# Designing a minibinder against NAD synthetase

The target is NAD synthetase from Acetobacteraceae, possibly a single domain of it.

Target sequence: MAKLHFNGHWKSEFTEDEILASEGFVYLITNTLTGEKYVGRKYVWSKRTQKVPNKIRKKHLRVESNWRSYSGSSKDLTSAIASNGKDNYAFEILSIHPTRSETNFAELQEQVDRRVLSALNDNGEYEYLNKNILGRYFRKR

Starting binder, the first baseline: MDDDDLDDELFRLLDRIMKRYMKKQGVDVDSPDFTAILLEAAEEAWREYQARRARRRRRRSRRSASH

All structures and binding outcomes described here are computed predictions, not measurements.

## 1. Phe11Leu/Met18His

Q: What does Phe11Leu/Met18His, in the binder's first helix, do to binding?

A: Predicted binding is about the same, so the starting design remains the baseline. The substitutions replace an aromatic ring with a smaller hydrophobic group, and a flexible nonpolar chain with a polar ring. Neither design can be placed reliably on the target, so there are no contacts to compare.

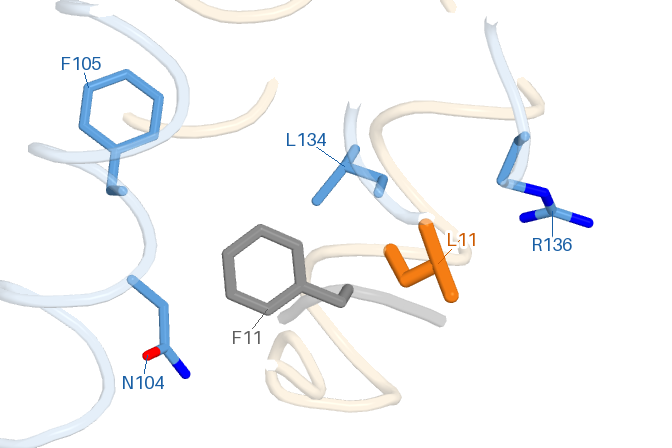
Phe11Leu is shown with the old side chain in gray, the new one in orange, and target Asn104, Phe105, Leu134 and Arg136 in blue. Throughout, dashed lines are the polar contacts of just the one model drawn; a bond that most other predictions lack is treated as absent in the text.

## 2. Leu10Phe

Q: How does an aromatic ring fare in the first helix, with Leu10Phe?

A: This candidate is more likely to bind, by the model, and becomes the baseline. The binder now takes a defined position, with Phe10 grazing target Phe105 and Leu108. A broad ring may suit this hydrophobic patch better than leucine, though such light contact is only a partial explanation.

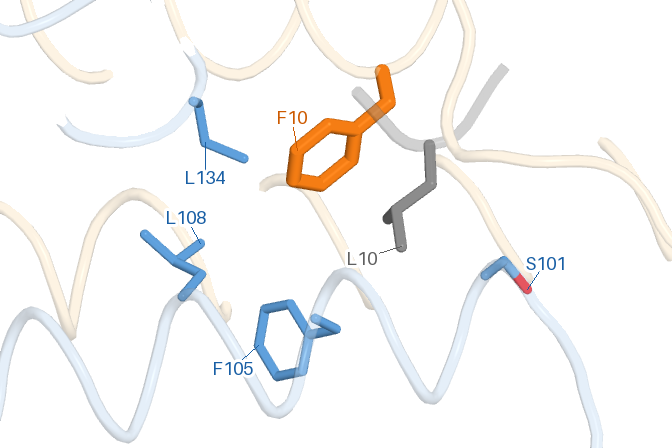
Leu10Phe appears with target Ser101, Phe105, Leu108 and Leu134.

## 3. Phe10Asn/Phe34His

Q: What happens when Phe10Asn/Phe34His puts a polar side chain in each helix?

A: The candidate comes out behind in the prediction and is dropped. In the baseline, binder Phe10 brushes target Phe105 and Leu108, while binder Phe34 rests against target Tyr137. With both replaced, the binder's placement becomes uncertain. Lost hydrophobic surface is a plausible cause, but neither substitution can be singled out.

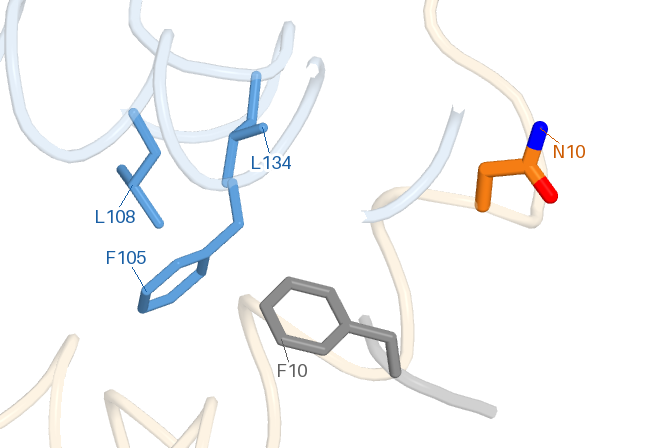
Phe10Asn is overlaid on the earlier design's pose, beside target Phe105, Leu108 and Leu134.

## 4. Ala42Gly

Q: Does removing a methyl group from the second helix, with Ala42Gly, matter?

A: The prediction hardly moves, and the baseline stays. Binder Ala42 sits against target Leu108, whereas Gly42 only skims it and target Phe105. The binder shifts: its Leu6 leaves target Ser101 and Asn104, its Asp8 hydrogen-bonds to Ser101, and its Phe10 settles against Asn104 and Phe105. These gains and losses may cancel.

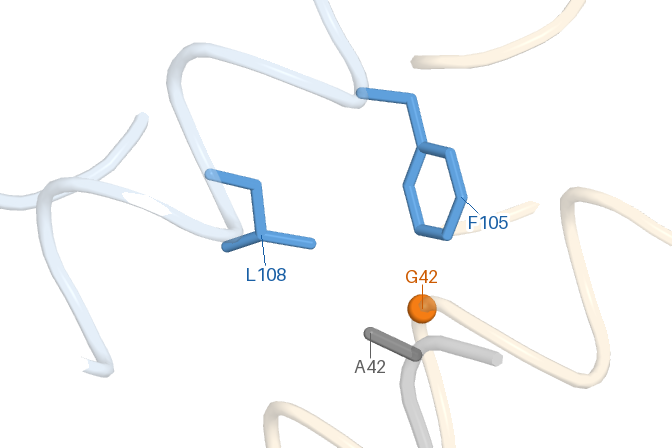
Ala42Gly is drawn with target Phe105 and Leu108.

## 5. Asp3Gln/Asp5Glu

Q: What follows from Asp3Gln/Asp5Glu at the start of the first helix?

A: It is an equally good predicted binder and is not kept. Binder Gln3 lightly meets target Lys47 and Arg100, where Asp3 had no lasting partner. Binder Glu5 retains aspartate's hydrogen bond to target Tyr43 and its packing with Tyr43 and Arg100, and adds a salt bridge to Arg100. A backbone hydrogen bond also links binder Leu6 to target Asn104. Competition from water may limit the value of these polar additions.

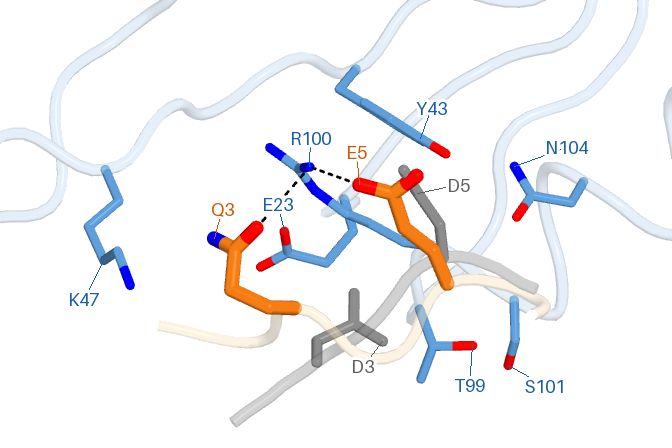
Asp3Gln/Asp5Glu is shown among target residues including Tyr43, Lys47, Arg100 and Asn104.

## 6. Leu38Asn/Arg53Glu

Q: How does the binder respond to Leu38Asn/Arg53Glu in its second helix?

A: By the model it is far less likely to bind, and the baseline stands. Binder Leu38 had lain against target Val112 and Tyr137, and binder Arg53 had hydrogen-bonded to target Ser101. Now no dependable arrangement emerges. The polar amide at a hydrophobic site, the charge reversal or both could be responsible.

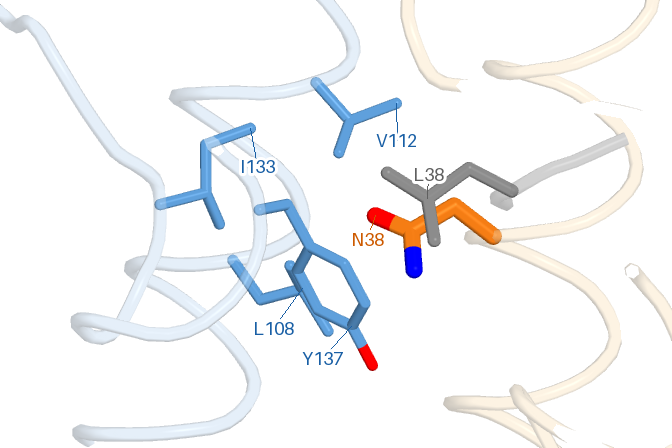
Leu38Asn appears with target Leu108, Val112, Ile133 and Tyr137.

## 7. Asp7Val/Phe11Leu

Q: What is the effect of Asp7Val/Phe11Leu, a turn apart in the first helix?

A: The pair is predicted to boost binding greatly and enters the baseline. Binder Asp7 had no stable contact, but Val7 nestles against target Arg100, Ser101 and Asn104. Binder Leu11 meets target Leu134 and Arg136, as Phe11 did.

The binder also shifts, bringing its Phe10 and Ala42 against target Phe105 and its Leu38 against target Leu108, while its Leu6 leaves target Ser101 and Asn104. Valine's new packing is a reasonable explanation for the gain, although Asp7Val is not tested alone.

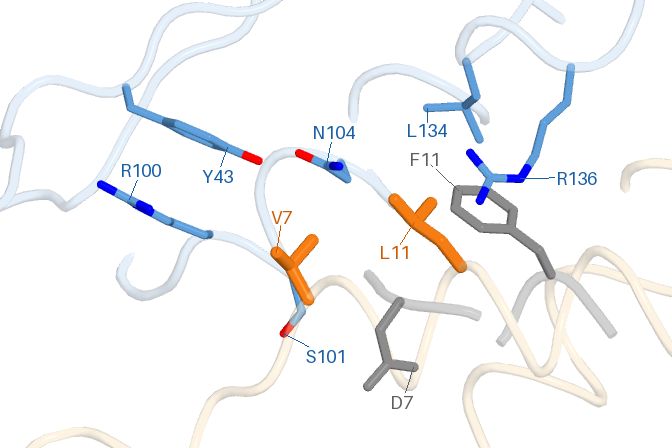
Asp7Val/Phe11Leu is drawn with target Tyr43, Arg100, Ser101, Asn104, Leu134 and Arg136.

## 8. Ala42Trp

Q: What does a large ring do in the second helix, with Ala42Trp?

A: It makes a much poorer predicted binder, so alanine stays. Binder Ala42 lies against target Phe105 and Leu108, and with tryptophan the model finds no convincing fit. Since glycine was tolerated, this position probably has room only for a small residue.

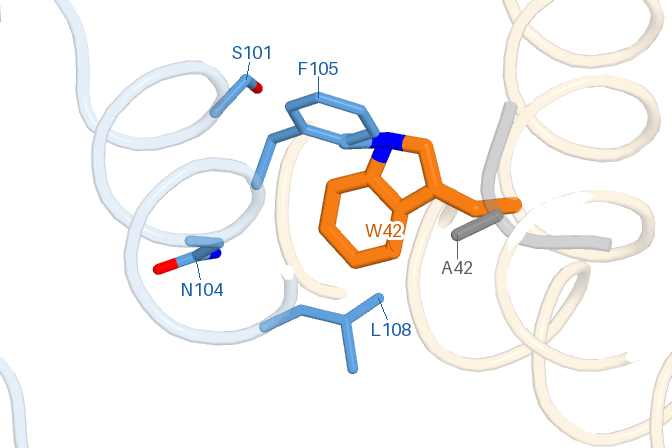
Ala42Trp is shown with target Ser101, Asn104, Phe105 and Leu108.

## 9. Asp15Gln

Q: How does Asp15Gln, which removes a charge from the first helix, turn out?

A: The candidate is predicted to bind far more weakly and is set aside. Binder Asp15 only grazes target Arg136 and Tyr137, while Gln15 makes fuller contact with Arg136. However, the binder moves: its Val7 loses target Arg100 and Ser101, and its Leu38 loses target Tyr137.

New contacts from binder Asp8 to target Ser101, including a hydrogen bond, and from binder Phe10 to target Asn104 apparently do not compensate. A negative charge near target Arg136 may help to orient the helix.

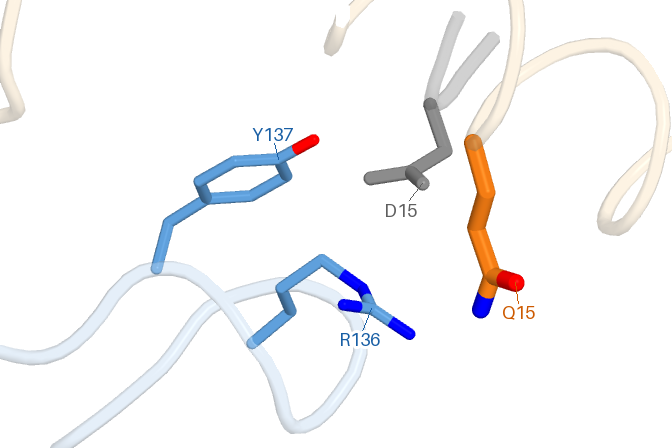
Asp15Gln appears beside target Arg136 and Tyr137.

## 10. Thr35Asn

Q: What comes of exchanging polar side chains in the second helix, with Thr35Asn?

A: Tighter binding is predicted, and this becomes the baseline. Binder Thr35 touches target Arg115 and hydrogen-bonds to it. Asn35 gives up that bond but lies against both target Val112 and Arg115. The broader fit may outweigh the lost bond.

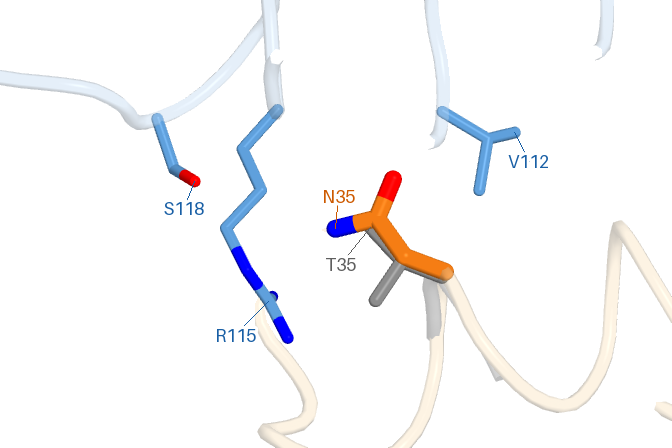
Thr35Asn is drawn with target Val112, Arg115 and Ser118.

## 11. Pro32Phe/Leu39Ala

Q: Does Pro32Phe/Leu39Ala, in the connecting loop and second helix, alter binding?

A: The candidate finishes level in the prediction and is not adopted. Binder residue 32 only brushes target Arg115, whether proline or phenylalanine. Binder Leu39 skims target Gln109 and Val112, and Ala39 just the latter. Binder Leu11 also loses target Leu134. Neither replaced side chain seems to contribute much.

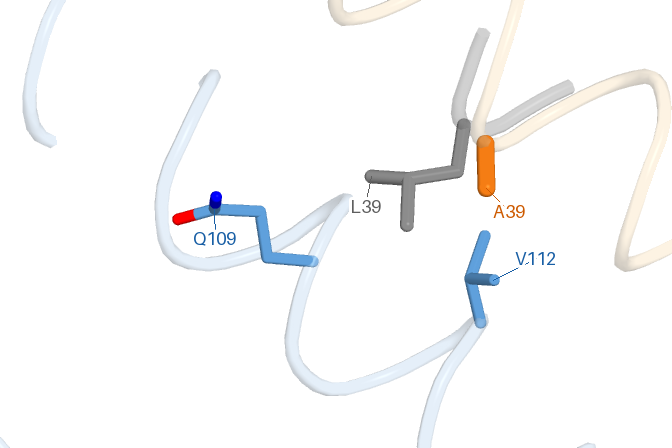
Leu39Ala is shown beside target Gln109 and Val112.

## 12. Met18Tyr

Q: How does Met18Tyr fare in the first helix?

A: Predicted binding is essentially unchanged, so methionine remains. Either side chain leans on target Tyr137. Binder Leu14 gains contact with that tyrosine as binder Val29 loses it. Binder Phe34 picks up target Leu117 and Ile133, while binder Leu11 leaves target Leu134. The packing appears to be merely redistributed.

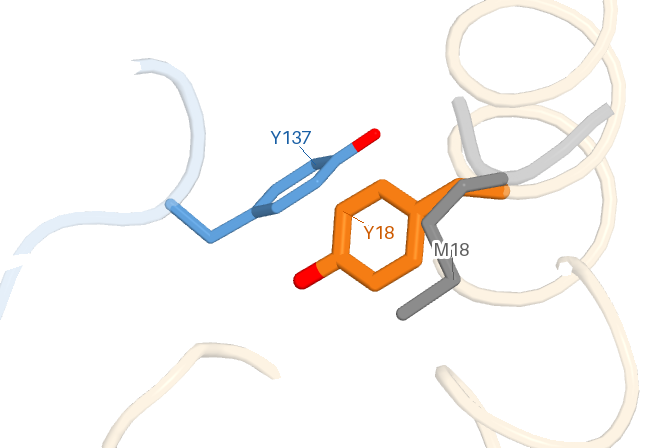
Met18Tyr appears next to target Tyr137.

## 13. Leu6Trp/Ala42Trp

Q: What happens when Leu6Trp/Ala42Trp adds a tryptophan to each helix?

A: The candidate falls far behind in the prediction and is discarded. Binder Leu6 had no regular partner, whereas binder Ala42 fitted against target Phe105 and Leu108. The binder now lacks a reliable placement. Ala42Trp alone did the same in candidate 8, so crowding there is probably enough to explain it.

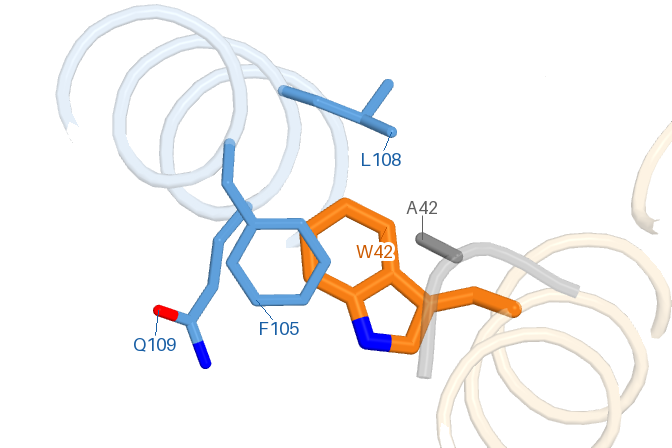
Ala42Trp is drawn with target Phe105, Leu108 and Gln109.

## 14. Phe10Ala/Asp30Glu

Q: What does Phe10Ala/Asp30Glu, in the first helix and the loop, do?

A: It is predicted to diminish binding sharply, and the baseline holds. Binder Phe10 presses against target Phe105, which Ala10 scarcely reaches. Binder Glu30 keeps aspartate's contact with target Lys140, and binder Val29 gains target Leu117. Loss of the ring is the likelier cause, consistent with candidates 2 and 3, but Asp30Glu may contribute.

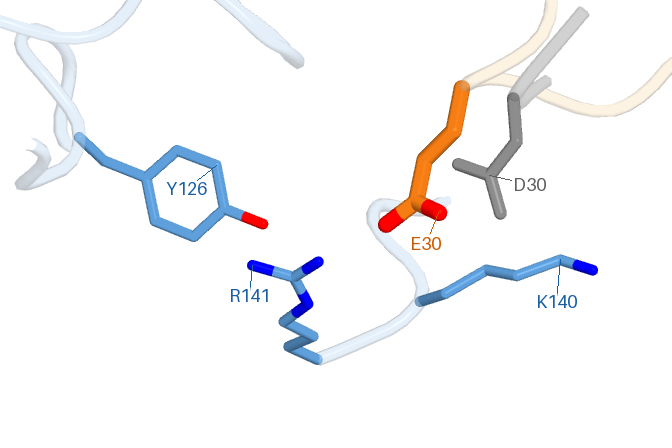
Asp30Glu is shown with target Tyr126, Lys140 and Arg141.

## 15. Leu38Met

Q: How does an unbranched side chain compare in the second helix, with Leu38Met?

A: The two are comparable predicted binders, and leucine is retained. Binder Leu38 sits among target Leu108, Val112, Ile133 and Tyr137, and Met38 keeps all but Ile133. Elsewhere, binder Leu14 gains target Leu108 and binder Leu11 loses target Leu134. Hydrophobic character may matter more here than exact shape.

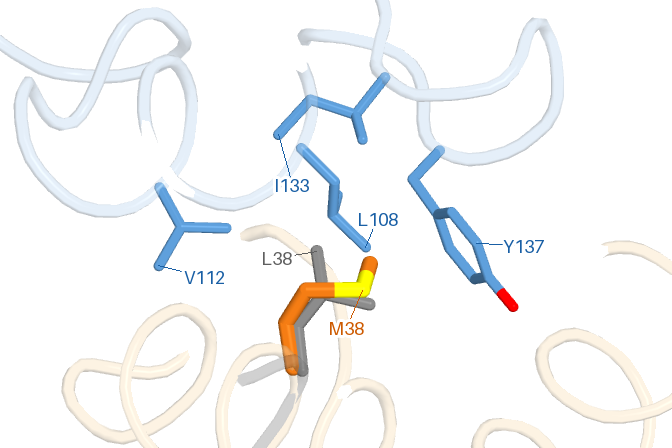
Leu38Met appears among target Leu108, Val112, Ile133 and Tyr137.

## 16. Leu6Val

Q: What results from shortening a first-helix side chain with Leu6Val?

A: The model sees little difference, leaving the baseline in place. Neither leucine nor valine holds a lasting contact with the target here, which probably explains the tolerance.

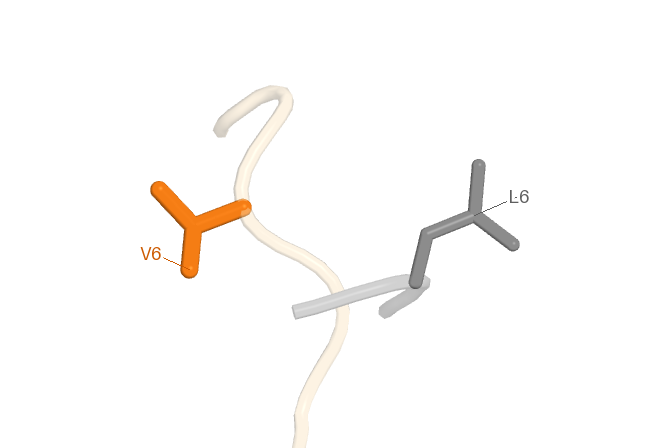
Leu6Val is shown with the old binder overlaid on the new pose and no target residue near enough to draw.

## 17. Phe34Tyr/Trp46Leu

Q: What is the effect of Phe34Tyr/Trp46Leu in the second helix?

A: Much weaker binding is predicted, and neither substitution is kept. In the baseline, binder Phe34 meets target Tyr137, and binder Trp46 covers target Ser101, Glu102 and Phe105. The candidate sits differently, with Tyr34 against target Lys140 and Leu46 against target Phe105, Gln109 and Val112. One or both original rings may set the binder's alignment.

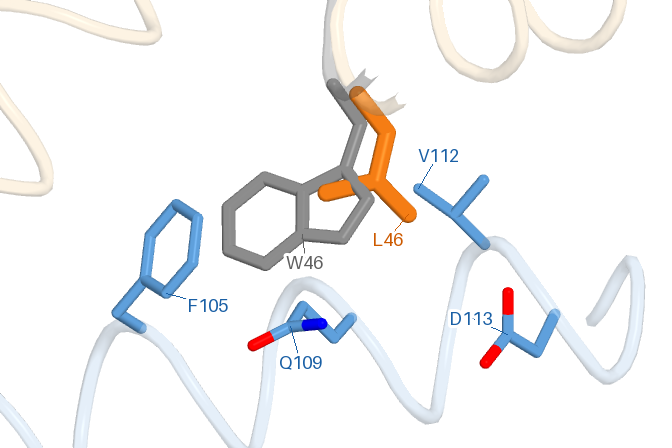
Trp46Leu is drawn with target Phe105, Gln109, Val112 and Asp113, with the old binder overlaid on the new pose.

## 18. Leu39Lys/Glu40Ser

Q: What happens when Leu39Lys/Glu40Ser makes the second helix more positive?

A: The candidate comes out ahead in the prediction and becomes the baseline. Binder Leu39 only skimmed target Gln109 and Val112, but Lys39 lies along Val112 and forms a salt bridge with target Asp113. Binder Asp30 also gains a salt bridge to target Lys140. Lysine's hydrocarbon stem and charged tip plausibly suit this site. Neither Glu40 nor Ser40 steadily touches the target, though removing that charge may also help.

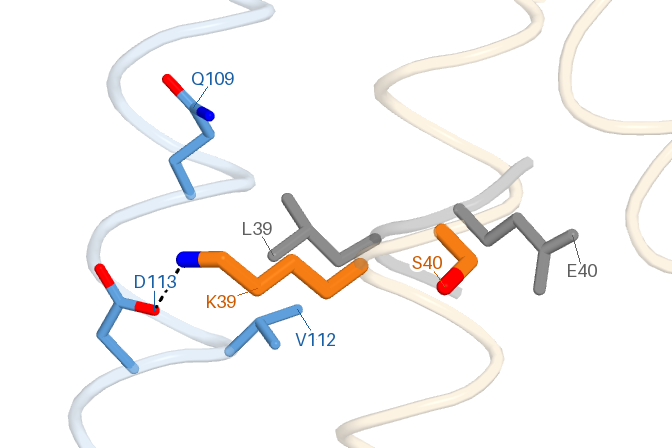
Leu39Lys/Glu40Ser appears with target Gln109, Val112 and Asp113.

## What this target wants from a binder

The best design overall is candidate 18, a far better predicted binder than the start, with a confidently modelled interface. It carries Asp7Val/Leu10Phe/Phe11Leu/Thr35Asn/Leu39Lys/Glu40Ser.

Final sequence: MDDDDLVDEFLRLLDRIMKRYMKKQGVDVDSPDFNAILKSAAEEAWREYQARRARRRRRRSRRSASH

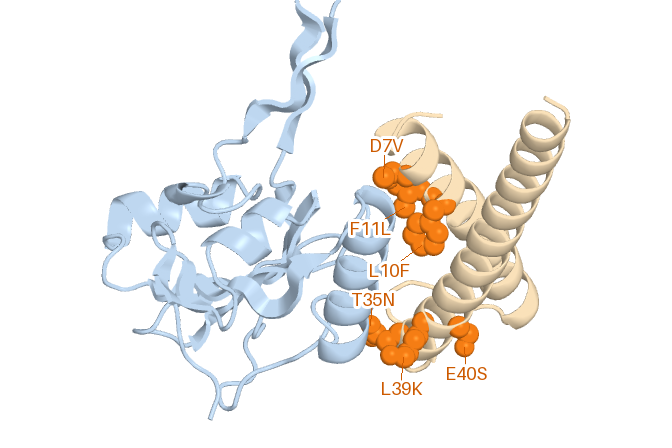
The final complex shows the target in pale blue and the binder in pale orange, with side chains that differ from the start as orange spheres.

The predictions favor a hydrophobic face, built from both binder helices, over target Phe105, Leu108, Val112, Ile133 and Tyr137. On the binder, that means an aromatic ring at position 10, leucine or methionine at 38, and a small residue at 42. Binder Val7 and Trp46 extend the packing around target Ser101, while binder Met18 and Phe34 meet target Tyr137. The evidence for positions 7, 34 and 46 comes only from paired substitutions.

Around this face, the predictions favor complementary charges: binder Asp15 with target Arg136, binder Lys39 with target Asp113, and binder Asp28 and Asp30 with target Lys140. Asparagine is preferred to threonine at binder position 35, beside target Arg115.

By the model, the things to avoid in the binder are bulk at position 42, loss of the acid at 15 and, less certainly, loss of the ring at 10, a polar residue at 38, or replacing Phe34 and Trp46 together.